Nanobody designs against a Streptomyces acetyltransferase

The target was an acetyltransferase from Streptomyces, possibly a single domain of it.

Target sequence: MDLTRTDPEAADSVPADPLPADLVLTDLGPDDPRMAADVAPLIRALRPRLSADAFTAFAEEGHAQGLRFTVAYDTATGRALGAATHRVLATSRGRLLFVDDLVTAAGSRGRGIGARLMAELERRGRAEGCTRLELDSGTTNVEAHRFYHAHRLTVAAFHFGRELEPDPGEGRSGTDGGSGTDEGSGRDGDSGTDADSGRDRGPAGR

Starting nanobody, numbered sequentially along the chain: QVQLVESGGGLVQVGGSLRLSCVVSGSIFDTASVGWYRQAPGKRREMVADILELGLTFYAGSVKGRFTISRDNAKKTSYLQMNNVKPEDTGVYYCRLASFLDYWGQGTQVTVSS

Folding the sequences together gives this model.
């Protein structure tokens, strides 16, 4: 029995995982018909109120603002198995990679597609000089929360939002004239910091 | 750093053939998708064909069966073989190398004449 051995695995860095032989990732732009054919159905499963035309408009505007669409394809069938939308943001918390959507096709659970997308986004975040990876998830999406916790994400903040009404036309009615009171309920925590601007994000799904 | 140079464009008669080449300088070719896009005057740029790093290919419906995309990783080159060309194939053809950043060539003109 050998009683002495030097452990060679004290490296600080984790090697980038290679893609499995049965999956390949690529980024699609808004001028690619696969955006409508492959990405839109995946995103609309998270956002059922998002029409096909609204998806196209969102993809064009988002891409111009730096949003990227990364898609995982099955090399054997050519089918899209999942997608992530993400961008690099400069914030007062540092440079971060923000994941707007992470979705897998319903029939593709258990194949590690979400994990592969997360690993690629982490690798890209490092390559872009990001020190944080962040995302939001809907409060009732327990399966997504389990997935994110398994990938060492922790709850860092609450996401607050409200609908914005279009400005009324020029003929707004002054209505009640009642003075609103400023005593919001005496709850804590309103000392704040602005949340990131609300984007329409669905809960992440598996 | 990363540069893409398209070549092989020119004038071709309806029903003829033409082969475009895209030579990539830089180390990321082997792990990236290579795509061909085209833009006719006054129109939006559109995807024509794409080949992923493991050889999976996609084609726009308008060119499927007529065009073939390929890649030679040793030469860091993608080819677009255009057969049975039609007038609507006229445009500037761009090579795209897809990673988390997009790299585009300057384009090569293809003109289909009757």
């Amino acid at each position: 029995m050998d009683l002495t051995r030097t452990d060679p695995e004290a490296a600080d860095s984790v090697p980038a995982d290679p893609l499995p032989a049965d999956l390949v990732l690529t980024d699609l732009g808004p001028d690619d018909p696969r955006m409508a054919a492959d990405v839109a159905p995946l995103i609309r499963a998270l956002r059922p109120r998002l029409s096909a035309d609204a998806f196209t408009a969102f993809a064009e505007e988002g891409h111009a603002q730096g949003l990227r669409f990364t898609v995982a394809y099955d090399t054997a069938t050519g089918r899209a198995l999942g997608a992530a939308t993400h961008r690099v943001l400069a914030t007062s918390r540092g440079r971060l990679l923000f994941v707007d959507d992470l979705v897998t096709a319903a029939g593709s659970r258990g194949r590690g597609i979400g994990a592969r997308l997360m690993a690629e986004l982490e690798r890209r975040g490092r390559a872009e000089g990001c020190t944080r990876l962040e995302l939001d998830s809907g409060t009732t999406n327990v399966e997504a929360h389990r997935f994110y916790h398994a990938h060492r994400l922790t709850v860092a903040a609450f996401h607050f939002g409200r609908e914005l009404e279009p400005d009324p036309g020029e003929g707004r009615s002054g209505t009640d004239g009642g003075s609103g009171t400023d005593e919001g309920s005496g709850r804590d925590g309103d000392s704040g910091t602005d949340a990131d601007s609300g984007r329409d994000r669905g809960p992440a799904g598996r | 750093q990363v540069q893409l140079v398209e070549s092989g464009g020119g004038l071709v008669q309806v029903g003829g053939s033409l082969r475009l080449s895209c030579v990539v300088s830089g180390s990321i070719f082997d792990t990236a998708s290579v795509g061909w896009y085209r833009q006719a005057p006054g129109k939006r740029r559109e995807m024509v064909a794409d080949i992923l790093e493991l050889g999976l290919t996609f084609y726009a419906g308008s060119v499927k069966g007529r065009f073939t995309i390929s890649r030679d990783n040793a030469k860091k080159t993608s080819y677009l073989q255009m057969n049975n060309v039609k007038p609507e194939d006229t445009g500037v053809y761009y090579c795209r190398l897809a990673s988390f950043l997009d790299y585009w060539g300057q384009g090569t003109q293809v003109t289909v004449s009757s």

Every structure and every statement about binding here came from prediction, and nothing was measured.

The first design put R96Q into the nanobody's CDR3, and the result was a large predicted loss against the starting sequence, which served as the reference. R96 had hydrogen bonded to the backbone of target D27, whereas the glutamine variant could not be placed on the target with confidence. Glutamine can also donate hydrogen bonds, but it is shorter and uncharged, so arginine's reach or its positive charge probably mattered beside this acidic stretch.

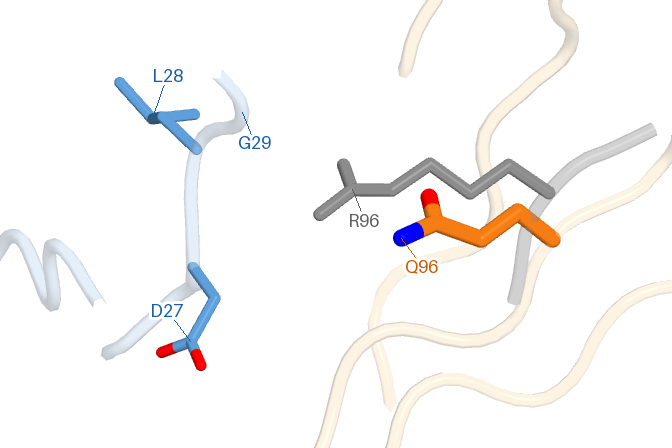
R96Q near target D27, L28 and G29, with the old side chain in gray, the new one in orange and target residues in blue. Here and below, any dashes link polar atoms that lie close in one sampled model; the description keeps to bonds found in a majority of the models.

S33Y in CDR1 was paired with L54M in CDR2, and this design was predicted to bind much more weakly. In the reference, binder S33 hydrogen bonded to target T26 and binder L54 rested against target T75. The variant had no reliable pose. Tyrosine may have been too bulky for a site that held a serine, but the two mutations could not be judged separately.

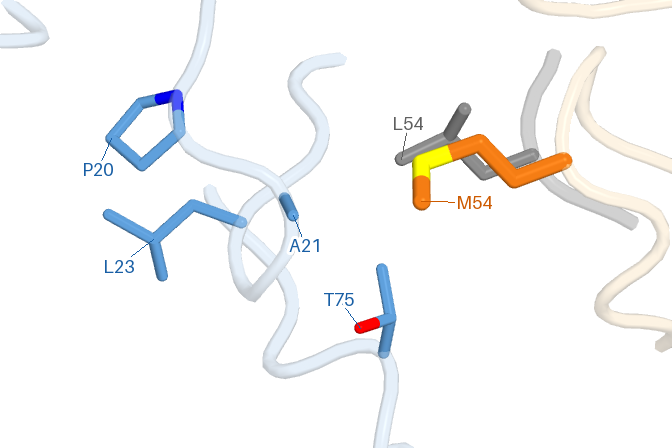
L54M near target P20, A21, L23 and T75, with the variant laid onto the reference pose.

With D102Q in CDR3, predicted affinity fell. The aspartate had only grazed target H63, and the glutamine only grazed target D27. The more telling changes lay elsewhere: binder R45 lost its salt bridge to target D31, while binder R96 gave up its bond to the D27 backbone and came near the like charge of target R34. The aspartate may therefore have helped position the loop despite making little contact itself.

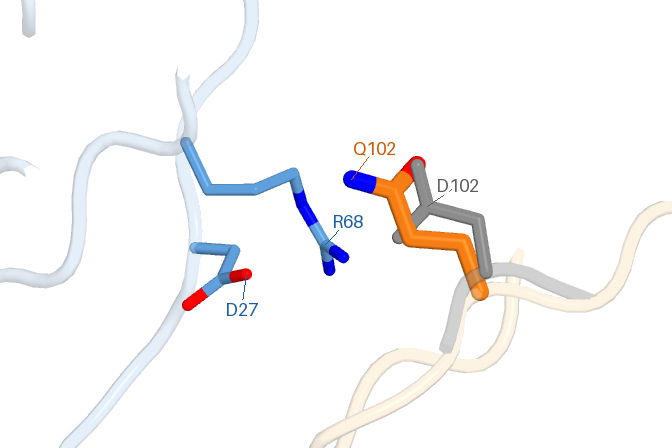
D102Q near target D27 and R68, with the old binder laid onto the new pose.

S33N, made alone in CDR1, weakened the modelled interaction. Asparagine kept the hydrogen bond to target T26 and added one to the backbone of target L25. However, the salt bridge from binder R45 to target D31 disappeared, as did the packing of binder L52 on target Y73. Fitting the larger side chain may have nudged the nanobody away from contacts worth more than the new bond.

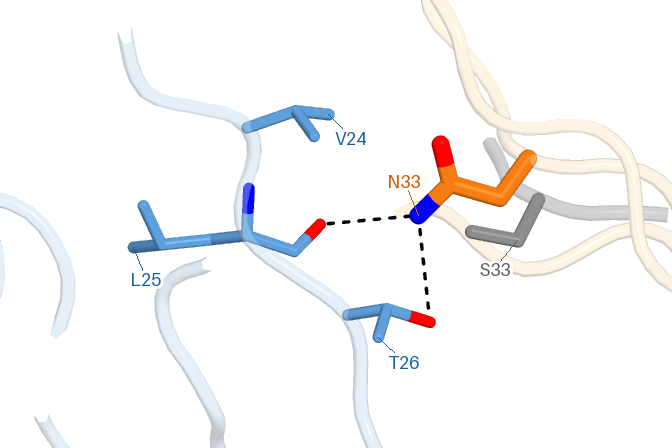
S33N beside target V24, L25 and T26.

The CDR2 mutation T57P was predicted to destabilize the complex. Neither threonine nor proline kept steady contact with the target, but the neighboring binder residue L56 no longer packed against target Y73. Proline restricts the backbone and removes its amide hydrogen, so it plausibly changed how CDR2 presented its hydrophobic side chains.

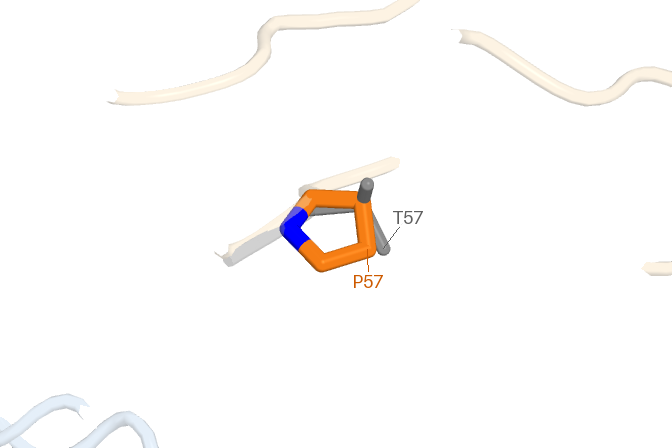
T57P, with no target residue close enough to be drawn.

L54K, also in CDR2, gave a predicted gain and became the reference. Leucine had simply leaned on target T75. Lysine kept that contact, packed on target V24 as well, formed a salt bridge with target D22 and hydrogen bonded to the backbone of target L23. Farther away, binder F100 picked up contact with target A127. Lysine seemed to suit this spot because its hydrocarbon stem could do the leucine's job while its charged tip reached polar partners that leucine could not use.

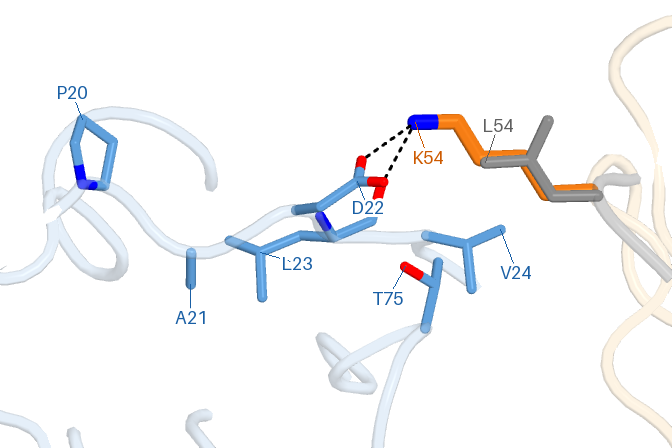
L54K among target P20, A21, D22, L23, V24 and T75.

When R96I and F100E were introduced together in CDR3, predicted affinity dropped sharply. In the reference, binder R96 bonded to the target D27 backbone, and binder F100 packed on target R124 and A127 and made a backbone hydrogen bond to target R68. No trustworthy pose emerged for the variant. Isoleucine cannot replace arginine's side-chain hydrogen bond, and the earlier R96Q result suggested that losing the arginine could have been enough. The effect of the glutamate remained unknown.

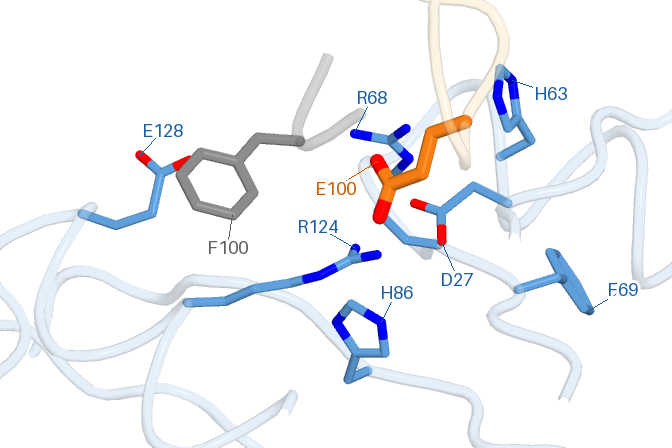
F100E near target D27, H63, R68, F69, H86, R124 and E128, with the variant laid onto the reference pose.

The next design combined L56W and F58Y in CDR2, and its modelled interaction was far weaker. Binder L56 had lain against target Y73 and G78, and binder F58 against target R34 and Y73. Both replacements were larger, and the complex no longer settled into a dependable arrangement. Crowding around Y73 was a reasonable explanation, although neither mutation was tried alone.

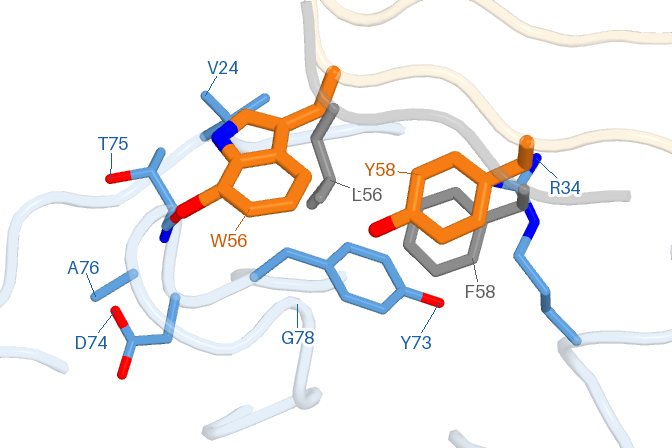
L56W and F58Y near target V24, R34, Y73, D74, T75, A76 and G78.

S99Q in CDR3 brought a predicted loss. Serine had made only glancing contact with target D27 and R124, and glutamine did much the same while also brushing target R123. The longer side chain found no firm partner, and the contacts did not explain the decline.

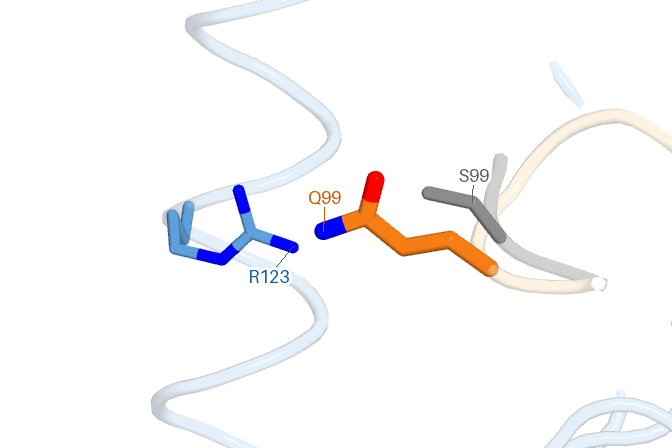
S99Q near target R123.

A design carrying the adjacent CDR3 mutations F100G and L101H was predicted to bind more tightly, and it took over as the reference with K54 retained. Removing the phenylalanine sacrificed its packing on target R124 and A127, and the backbone hydrogen bond at position 100 switched from target R68 to target D27. At position 101, where leucine had made no lasting contact, histidine packed against target E128 and hydrogen bonded to it. A polar partner for this charged helix may have been worth more than the aromatic ring, and glycine may have let the loop adjust, but the credit belonged to the pair.

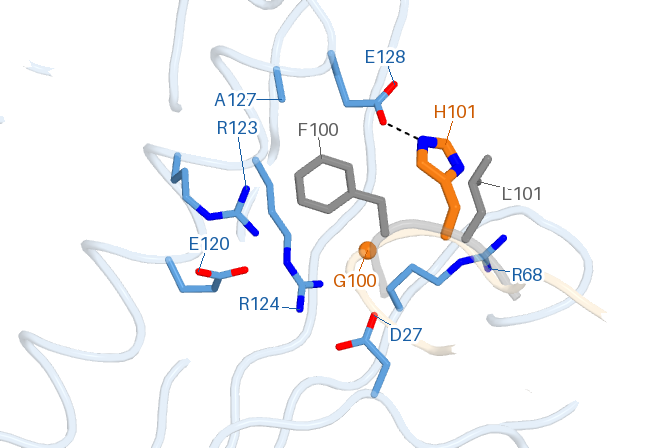
F100G and L101H near target D27, R68, E120, R123, R124, A127 and E128.

L52M in CDR2 left predicted affinity essentially unchanged and was not carried forward. Methionine covered the same target residues as leucine, namely V24, T26 and Y73. Around it, binder F58 traded target Y73 for target P33, and binder D50 moved away from the like charge of target D32. Binder G100 gained a backbone hydrogen bond to target R68, and binder D102 bonded to target H63. These rearrangements brought no net benefit, and the patch appeared to accept either medium-sized hydrophobic side chain.

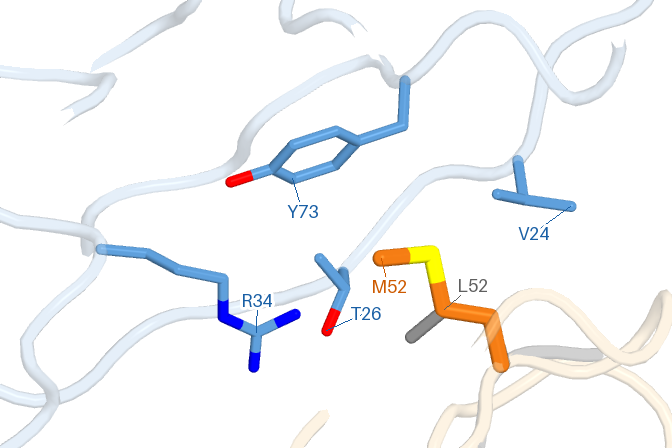
L52M against target V24, T26, R34 and Y73.

K54I in CDR2 together with G100W in CDR3 produced a large predicted loss. Isoleucine still packed on target V24 and T75, but could not make the lysine's salt bridge to D22 or its bond to the L23 backbone. Tryptophan lay against target R123, R124 and A127, and the glycine's backbone bond to target D27 was gone. The whole pose shifted, and binder L56 lost its packing on target Y73, as did binder H101 on target E128. The new aromatic contact and the separation of binder D50 from target D32 evidently did not compensate, though the loss could not be assigned to either mutation.

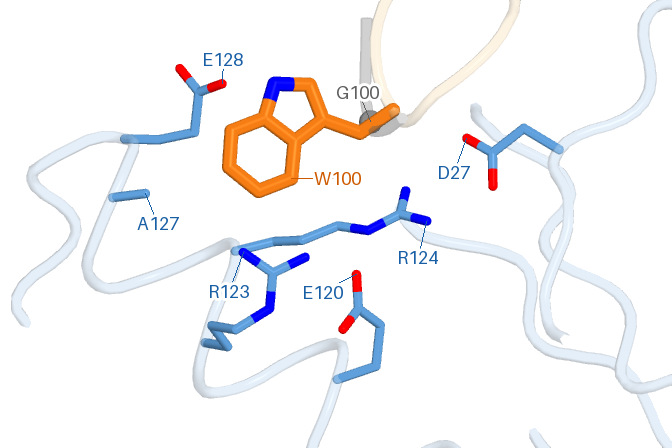
G100W near target D27, E120, R123, R124, A127 and E128.

Combining S33D in CDR1 with D50N in CDR2 was predicted to destabilize the complex severely. Binder S33 had bonded to target T26, and binder D50 had packed against target R34 and formed a salt bridge with it, despite lying close to target D32. The variant's placement was too uncertain to read new contacts from. Asparagine would have relieved the repulsion from D32 at the price of the salt bridge, while aspartate at 33 would have added negative charge near an already acidic strand. Either could have contributed.

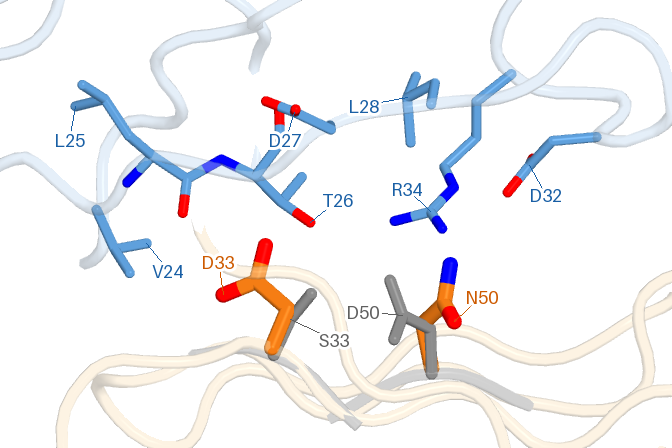
D50N and S33D near target V24, L25, T26, D27, L28, D32 and R34, with the variant laid onto the reference pose.

L52E alone in CDR2 made predicted affinity fall steeply. Leucine had sat on target V24, T26 and Y73, and with glutamate there was no convincing bound pose. Since methionine had been tolerated, the likely problem was the cost of burying a charge against a largely nonpolar patch, made worse by the nearby negative charge of binder D50.

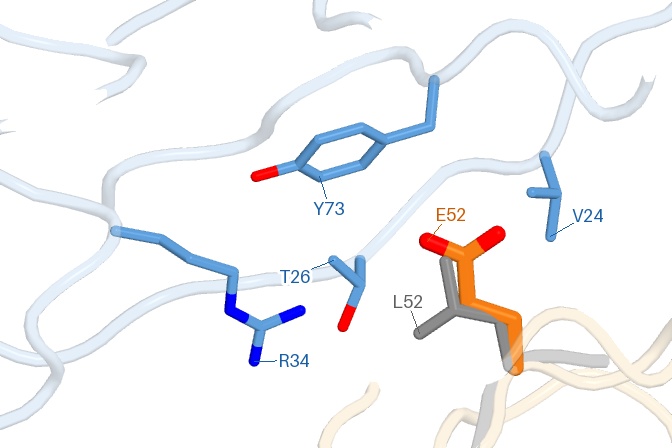
L52E near target V24, T26, R34 and Y73, with the variant laid onto the reference pose.

With G100Q in CDR3, the modelled interaction got stronger, and this design became the reference. Glycine had offered only a backbone hydrogen bond to target D27. Glutamine made its backbone bond to target R68 instead, packed on target R124 and hydrogen bonded to target E128. Binder D102 also gained a salt bridge with R68. In exchange, binder R96 came near the positive charge of R68, and binder H101 stopped packing on E128, although it kept its hydrogen bond. Glutamine seemed to restore some of the packing that phenylalanine had provided while adding a polar end suited to the helix.

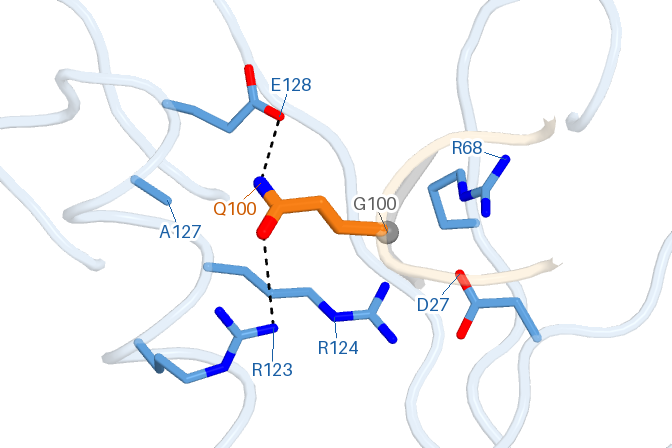
G100Q near target D27, R68, R123, R124, A127 and E128.

D50L and L52Y were then made together in CDR2, and the design was predicted to bind far more weakly. In the reference, binder D50 paired with target R34, and binder L52 covered target V24, T26 and Y73. The variant could not be positioned reliably. Leucine at 50 could not form the salt bridge, and tyrosine at 52 may have overfilled the patch, but their separate effects were unresolved.

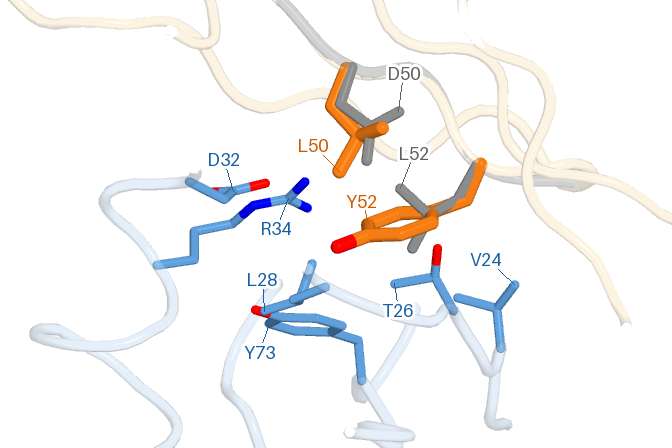
L52Y and D50L near target V24, T26, L28, D32, R34 and Y73, with the variant laid onto the reference pose.

The best design overall carried L54K, F100Q and L101H relative to the start, with position 100 having passed through glycine. It was predicted to bind much more tightly than the starting nanobody, and its interface was modelled with confidence.

Final sequence: QVQLVESGGGLVQVGGSLRLSCVVSGSIFDTASVGWYRQAPGKRREMVADILEKGLTFYAGSVKGRFTISRDNAKKTSYLQMNNVKPEDTGVYYCRLASQHDYWGQGTQVTVSS

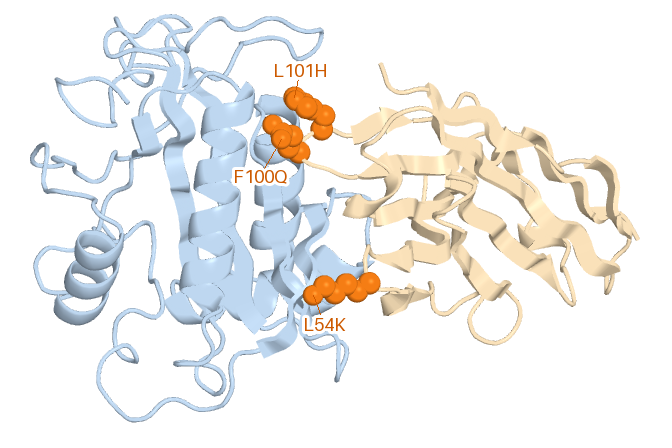
The final complex, with the target in pale blue, the binder in pale orange and the side chains that differ from the start as orange spheres.

Taken together, the predictions favored a binder with a hydrophobic center and well-matched polar side chains around it. The center was binder L52, L56 and F58, gathered around target Y73, with methionine an acceptable substitute at 52. Beside it, the predictions favored a small serine at binder 33 for target T26 and a lysine at binder 54 for target D22 and the L23 backbone. Binder D50 stayed paired with target R34 and was only ever replaced within losing double mutations. In the framework, binder R44 and R45 formed salt bridges with target E60 and D31, and binder Y37 and M47 packed along target D31 to P33, though none of those four positions was varied.

In CDR3, the predictions favored arginine at 96 for the target D27 backbone, serine at 99, glutamine and histidine at 100 and 101 facing target E128, and aspartate at 102 for target R68. They argued against replacing binder R96, putting a negative charge at 52, placing proline at 57, neutralizing D102 or lengthening the serines at 33 and 99. Added aromatic bulk at binder 33, 52, 56 or 100 also accompanied large predicted losses, but always alongside a second mutation, so that warning was less certain.